User: The target is a Cytochrome C Planctomycete-type domain-containing protein from an Acidobacteriota bacterium: MNDIKPIMDSNCIMCHGGPSPTAGRDFSTYAGVMTVVTPGDPNSRLIQMTRTGGAMHFYLNPNPDVRAQTIYDWIVTYAAPEQ

The starting design is a 64-residue minibinder: SDEEIERQVEELLAQMSPRVRRIVERMLAHASSSKQRLMIAQADLEYVQNGGDVEALEEFAAAQ

Here is the predicted structure of the unmutated complex.
């Protein structure tokens, strides 16, 4: 998940990390991210929450569309590689 | 500074309707830092200002 790690570290793990991650979702690890990802699937929960209209979209500020597209491409185009 | 960040959080909360503010404050109660509180307040206010569904936000907050 090297492609999305800067986004997860900067925008997500402040809440979705540590000993009590929000909603029980720890995005500091590949295993944790994969609980909301189905490789190759544009309906993956991570995509639905981070796309325009998703409740987490503006957490990707200041460039939310670009960051959402990077997450989308990692899942759909590259099938969510661990590296 | 944390004090300056918390002033910004209060300014954002003041822009919310009473219902939205209560929902966002539930999310803020789980935050462990001023930076985290600011990120939540900014993102949630922007969501609502852009026509985001307040019931969806409330359901999200309740899942915390």
């Amino acid at each position: 998940m090297n492609d999305i790690k800067p986004i997860m570290d900067s925008n997500c793990i402040m809440c979705h990390g540590g000993p009590s991650p929000t909603a029980g979702r720890d995005f500091s690890t590949y295993a944790g991210v994969m609980t909301v990802v189905t490789p190759g699937d544009p309906n993956s929960r991570l995509i639905q929450m981070t796309r325009t209209g998703g409740a987490m979209h503006f957490y990707l500020n200041p460039n939310p569309d670009v960051r959402a597209q990077t997450i989308y491409d990692w899942i759909v185009t590259y099938a969510a590689p661990e590296q | 500074s944390d004090e300056e960040i918390e002033r910004q959080v209060e300014e954002l909360l003041a822009q919310m309707s009473p219902r939205v503010r209560r929902i966002v404050e539930r999310m803020l109660a789980h935050a462990s830092s001023s930076k985290q509180r600011l990120m939540i307040a900014q993102a949630d206010l922007e969501y609502v200002q852009n026509g985001g569904d307040v019931e969806a936000l409330e359901e999200f907050a309740a899942a915390q």

What is the site like?

Reply: On the target, it comprises Asn11, Met14, Cys15, Met49, Met56, Phe58 and Tyr59 in helices, and Thr22, Ala23, Gly53, Gly54, Ala55 and Asn61 in loops. It mixes sulfur-containing and aromatic side chains with small and polar ones. All structures and binding outcomes here are computer predictions, not measurements.

User: What does Met39Val, in the binder's third helix, do?

Reply: Predicted binding is essentially unchanged, so the starting design remains the current lead. A long, flexible side chain becomes short and branched, but neither design can be placed reliably on the target, so there are no contacts to compare.

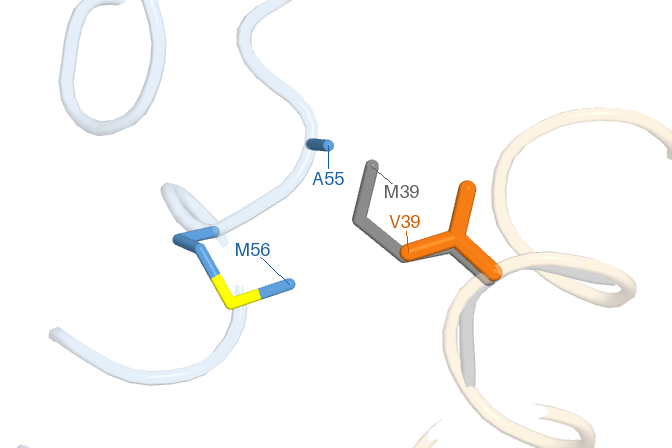
Met39Val near target Ala55 and Met56, with the old binder overlaid on the new pose, the old side chain in gray, the new one in orange and target residues in blue. Only one of the repeated predictions is pictured each time, with dashes for its possible hydrogen bonds; only those that persist from model to model count as bonds in the text.

User: And Ile40Pro, next door?

Reply: Predicted affinity decreases, and Ile40 stays. Neither design has a dependable placement, but proline lacks the backbone NH that a helix uses for hydrogen bonding, so it may disturb the third helix.

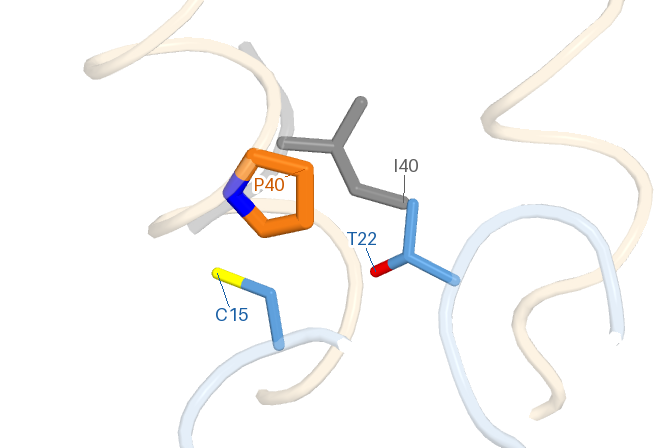
Ile40Pro with target Cys15 and Thr22, the old binder overlaid on the new pose.

User: What about Glu46Gly, farther along that helix?

Reply: This variant is predicted to bind more weakly than the starting design and is dropped. The binding mode is uncertain before and after. Glycine removes the side chain and loosens the backbone, which could cost helix stability.

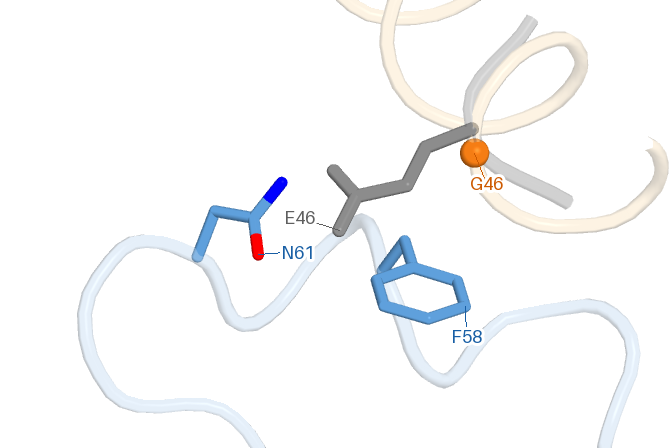
Glu46Gly with target Phe58 and Asn61.

User: How does Ile40Met fare?

Reply: Computed binding stays about level, and the mutation is not kept. Methionine preserves the hydrophobic character of the position, but the binder still has no well-defined place on the target.

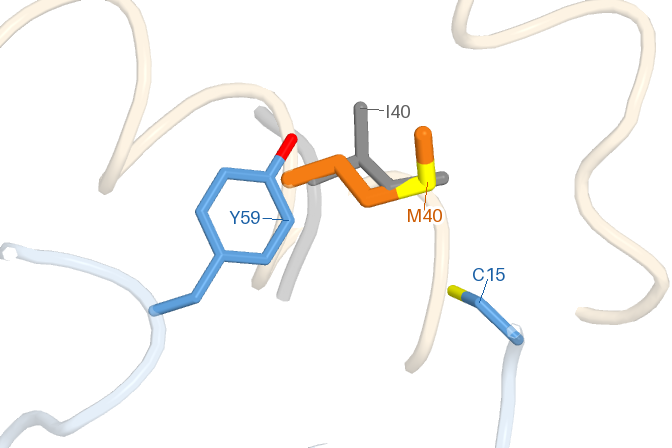
Ile40Met with target Cys15 and Tyr59.

User: What happens with Glu46Gln?

Reply: Predicted affinity increases, and this variant becomes the current lead. Where the glutamate design had no reliable placement, there is now a defined interface, in which binder Gln46 rests against target Phe58 and hydrogen-bonds to target Asn61.

Glutamine has the reach of glutamate but ends in a neutral amide, which can both donate and accept hydrogen bonds and is less costly to shield from water beside an aromatic ring. Glycine also removed the charge and fared worse, so the gain probably depends on having a neutral side chain that supports the helix and reaches the target.

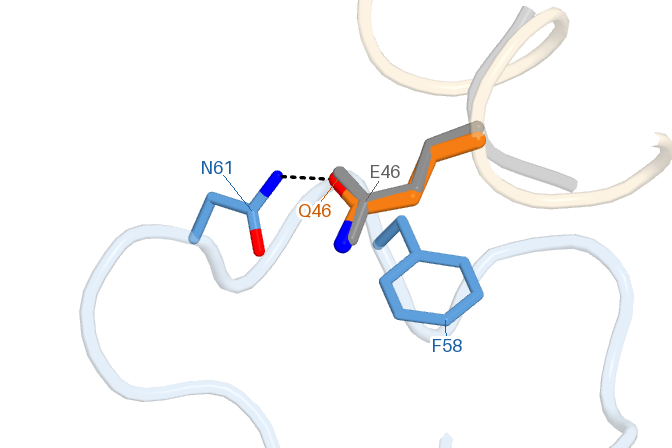
Glu46Gln with target Phe58 and Asn61.

User: On that background, what does Ala63Arg do in the fourth helix?

Reply: It is predicted to impair binding, so Ala63 stays. The alanine, near the binder's C-terminus, only grazes target Ala23, and with arginine the placement becomes uncertain. Added bulk or charge could be responsible, though so light a contact explains little.

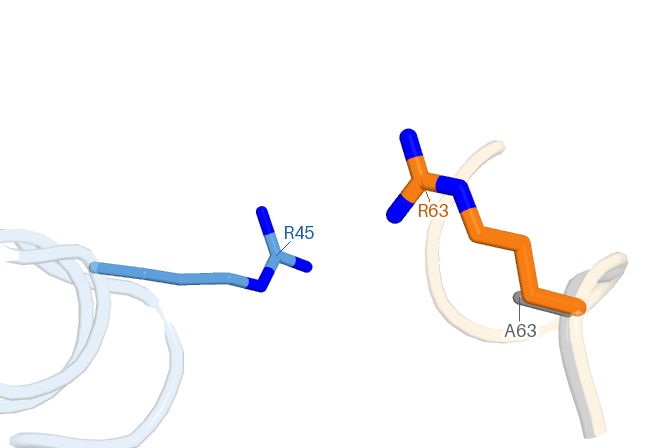
Ala63Arg with target Arg45, the variant overlaid on the earlier design's pose.

User: And Ala43Tyr, back in the third helix?

Reply: Computed binding goes down sharply, and the mutation is discarded. Binder Ala43 nestles against target Phe58 and Tyr59, whereas the tyrosine variant has no clear binding mode. A methyl group lets a helix come very close to aromatic rings, and a large ring in its place probably holds the surfaces apart. An alanine at an interface does not necessarily mark room to fill.

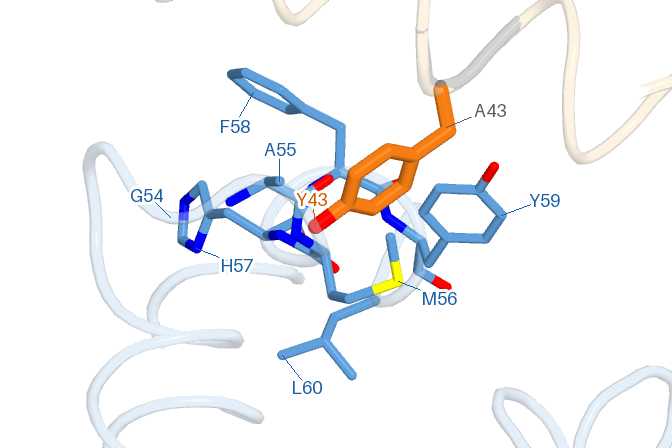
Ala43Tyr with target residues Gly54 through Leu60, including Phe58 and Tyr59, the variant overlaid on the earlier design's pose.

User: What is the result of Ala63Trp?

Reply: Predicted binding is weaker, and the current lead stands. The faint contact with target Ala23 again gives way to an unresolved complex. Arginine and tryptophan differ chemically but are both large, which suggests that this position prefers something small, although the contacts don't show why.

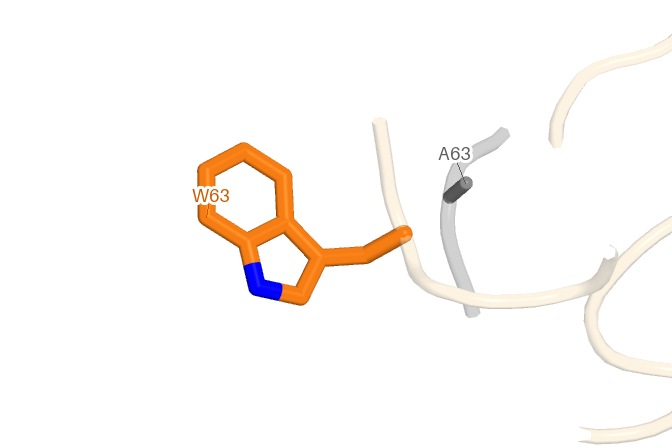
Ala63Trp, with no target residue near enough to be drawn.

User: How about Gln36Leu, early in the third helix?

Reply: Predicted affinity decreases, so leucine is not adopted. Binder Gln36 lies against target Met14 and Cys15, and the variant cannot be positioned with confidence. Leucine would seem a reasonable partner for these largely nonpolar neighbors, so the difficulty may lie in the shape of its forked end.

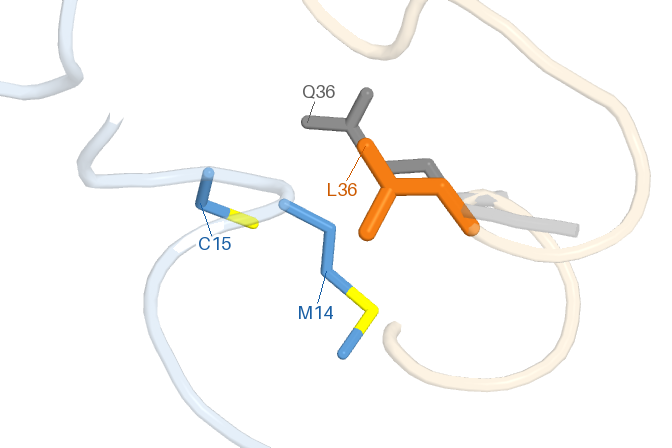
Gln36Leu with target Met14 and Cys15.

User: What does Ile40Leu give?

Reply: The variant is predicted to bind far more weakly and is set aside. Binder Ile40 presses against target Tyr59, and with leucine no trustworthy interface remains. The two residues are isomers, with isoleucine branching one carbon nearer the backbone, so the loss points to a need for a particular shape beyond hydrophobicity.

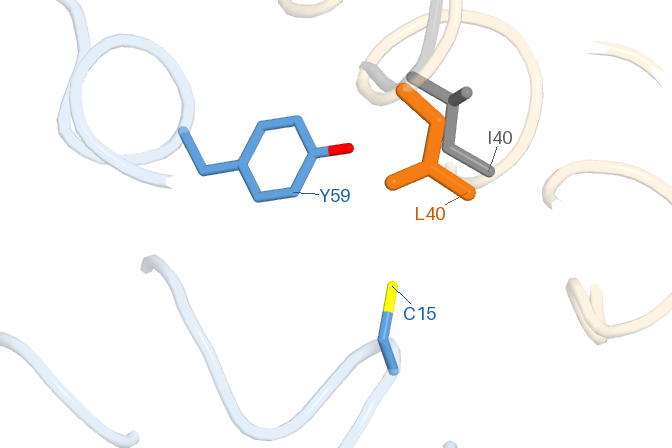
Ile40Leu with target Cys15 and Tyr59.

User: And Met39Trp?

Reply: Computed binding goes down, and Met39 is retained. In the current lead it touches both target Met14 and Tyr59, while the tryptophan variant has no settled position. Methionine can bend to fit between neighbors, which a broad, rigid indole probably cannot do here.

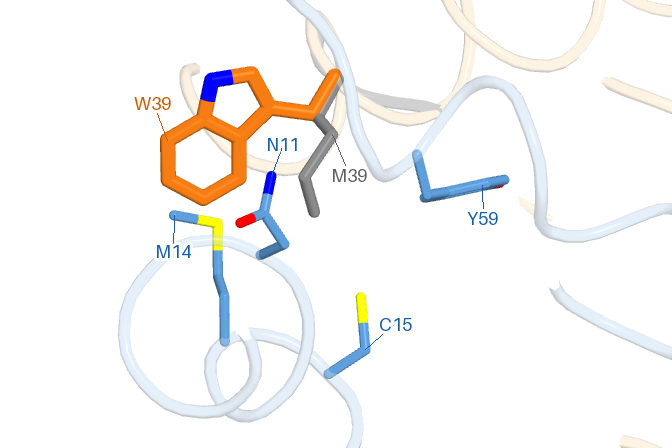
Met39Trp with target Asn11, Met14, Cys15 and Tyr59, the variant overlaid on the earlier design's pose.

User: How does Ile40Phe compare with the current lead?

Reply: Its predicted binding is weaker, so isoleucine stays. Phenylalanine could in principle stack with target Tyr59, but the isoleucine's defined contact with that ring is replaced by an uncertain binding mode. As with leucine, a mismatch in shape is a plausible cause.

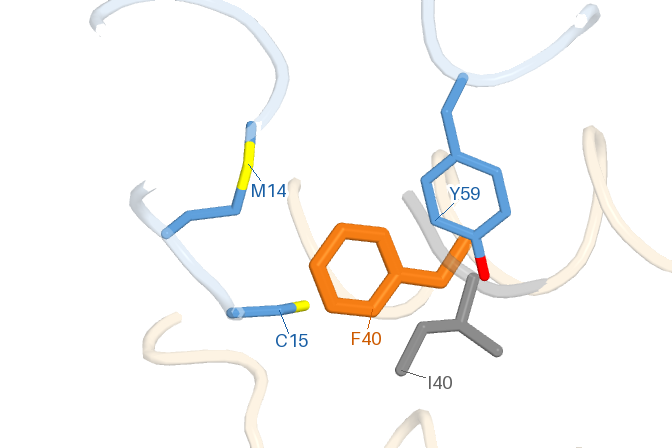
Ile40Phe with target Met14, Cys15 and Tyr59.

User: What about Met39Ala?

Reply: Predicted affinity decreases greatly, and the variant is dropped. The binder loses its defined placement. Alanine suits a helix well, so the likelier problem is that it is too short to span target Met14 and Tyr59 as methionine does.

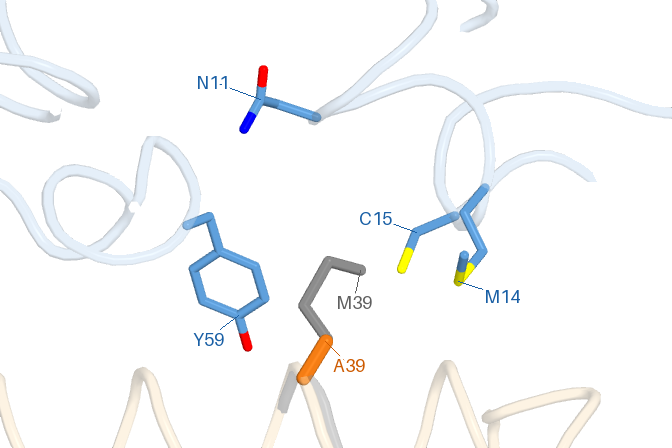
Met39Ala with target Asn11, Met14, Cys15 and Tyr59, the variant overlaid on the earlier design's pose.

User: And Met39Gly?

Reply: This is predicted to impair binding severely, and Met39 again stays. Glycine offers no side chain to target Met14 and Tyr59, may weaken the helix, and yields no reliable complex. Taken with alanine and tryptophan, it suggests that the position needs a side chain that fills the space without crowding it. Met39Val made little difference earlier, but the starting design had no defined interface to lose.

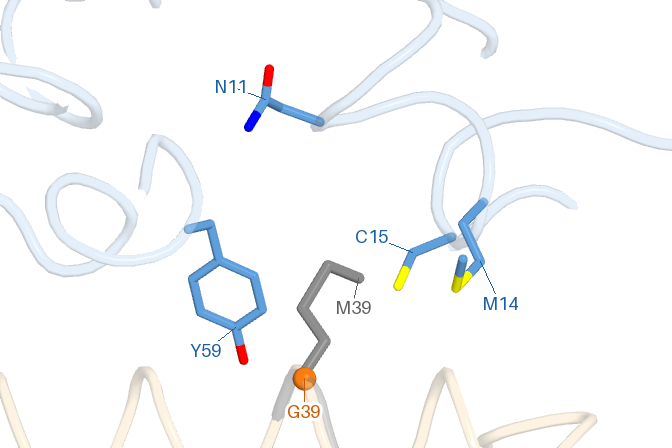
Met39Gly with target Asn11, Met14, Cys15 and Tyr59, the variant overlaid on the earlier design's pose.

User: What does Phe60Leu do in the fourth helix?

Reply: The variant is predicted to bind much more tightly and becomes the current lead, carrying Glu46Gln/Phe60Leu. Binder Phe60 lay against target Met49 and Ala55. Leu60 keeps the Ala55 contact and exchanges Met49 for Met56.

Leucine is still hydrophobic but smaller and not flat, so it may settle more comfortably against this stretch of the target. That is an inference, since the change of partners alone doesn't account for so large a gain.

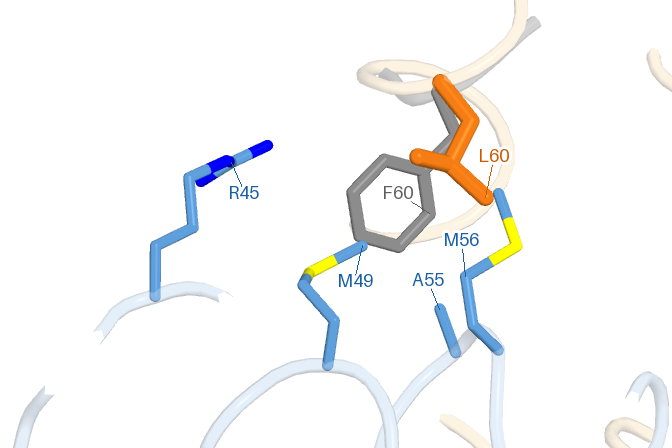
Phe60Leu with target Arg45, Met49, Ala55 and Met56.

User: What happens with Gln36Val?

Reply: Computed binding goes up, and the mutation joins the current lead. Binder Gln36 touched target Met14 and Cys15, while Val36 touches only Met14, so a narrower contact can be the more favorable one.

A compact nonpolar group may suit the methionine surface better than a polar amide. Hydrophobicity alone seems insufficient, because the longer leucine lowered predicted affinity. That variant still had Phe60, however, so the comparison is not exact.

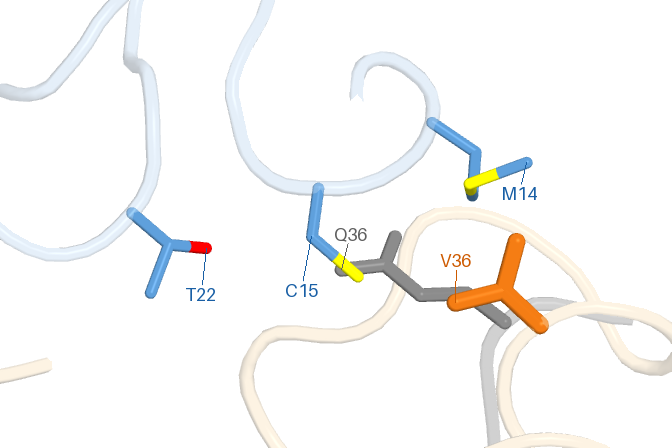
Gln36Val with target Met14, Cys15 and Thr22.

User: How does Asp44Phe, in the third helix, fare?

Reply: Predicted binding is far weaker, and Asp44 is kept. The aspartate both lies against target Tyr59 and hydrogen-bonds to it, whereas the variant has no dependable placement. Phenylalanine cannot form that side-chain hydrogen bond and is also much bulkier, and either change could explain the loss.

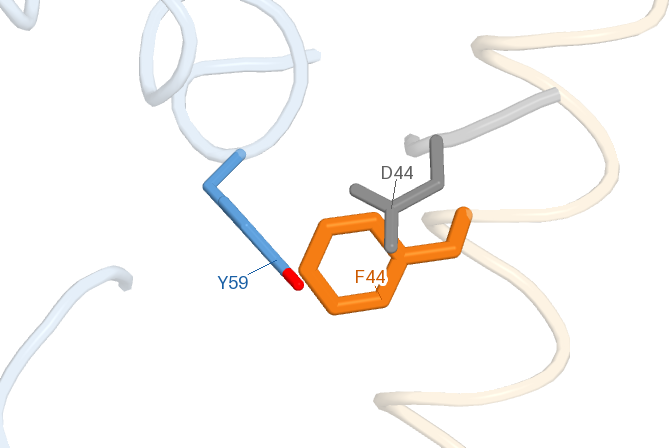
Asp44Phe with target Tyr59.

User: And Ile40Arg?

Reply: Predicted affinity decreases steeply, leaving the current lead unchanged. The contact between binder Ile40 and target Tyr59 gives way to an ill-defined complex. Arginine can pair with aromatic rings, but here its long, charged side chain probably fits poorly in a space suited to a compact hydrophobic one.

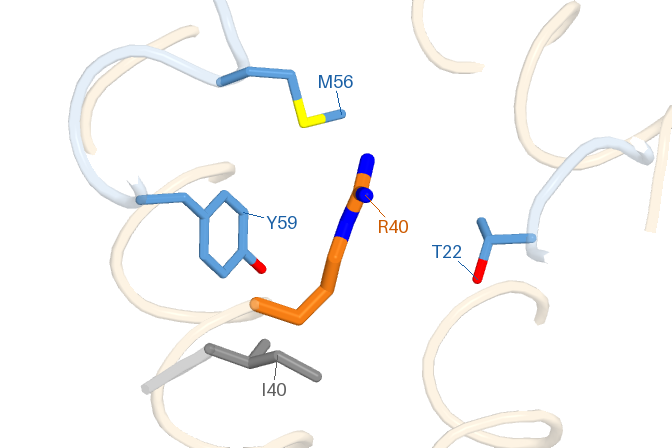
Ile40Arg with target Thr22, Met56 and Tyr59.

User: Which design comes out best overall?

Reply: The Gln36Val/Glu46Gln/Phe60Leu variant, which is predicted to bind far more tightly than the starting design and has a confidently modelled interface. Its sequence is: SDEEIERQVEELLAQMSPRVRRIVERMLAHASSSKVRLMIAQADLQYVQNGGDVEALEELAAAQ

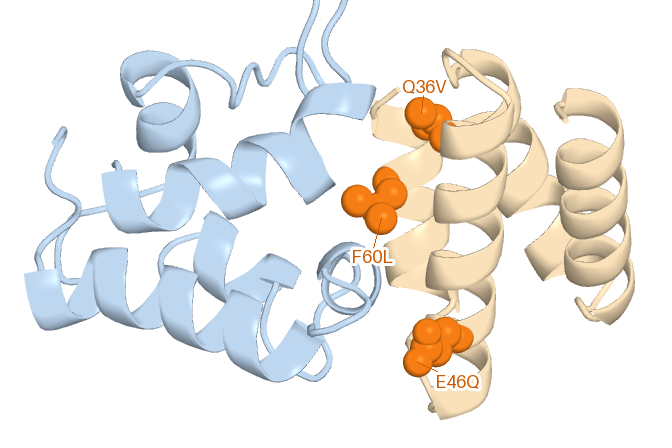
The whole final complex, with the target in pale blue, the binder in pale orange and the side chains that differ from the start as orange spheres.

User: What does this target want from a binder?

Reply: The predictions favor a helix fitted closely against target Phe58 and Tyr59. On the binder, that means a flexible, hydrophobic Met39 spanning target Met14 and Tyr59, a beta-branched Ile40 against Tyr59, a small Ala43 next to both rings, and Asp44 hydrogen-bonding to Tyr59.

Around this center, they favor a compact, nonpolar Val36 at target Met14, a neutral amide in Gln46 at target Phe58 and Asn61, and an aliphatic Leu60 from the fourth helix at target Ala55 and Met56. Binder Tyr47 also lies over target Gly54 and Ala55, and binder Asn50 meets target Phe58, though no variant tests either position.

The predictions argue against bulk at binder positions 43 and 63, very small residues or tryptophan at 39, leucine at 36, phenylalanine at 44, and glycine or proline at the third-helix positions tried. At 40, leucine, phenylalanine and arginine all fall short of isoleucine, and methionine was neutral only before a defined interface appeared. Across this site, predicted binding appears to depend on each side chain's size and shape as well as its hydrophobicity.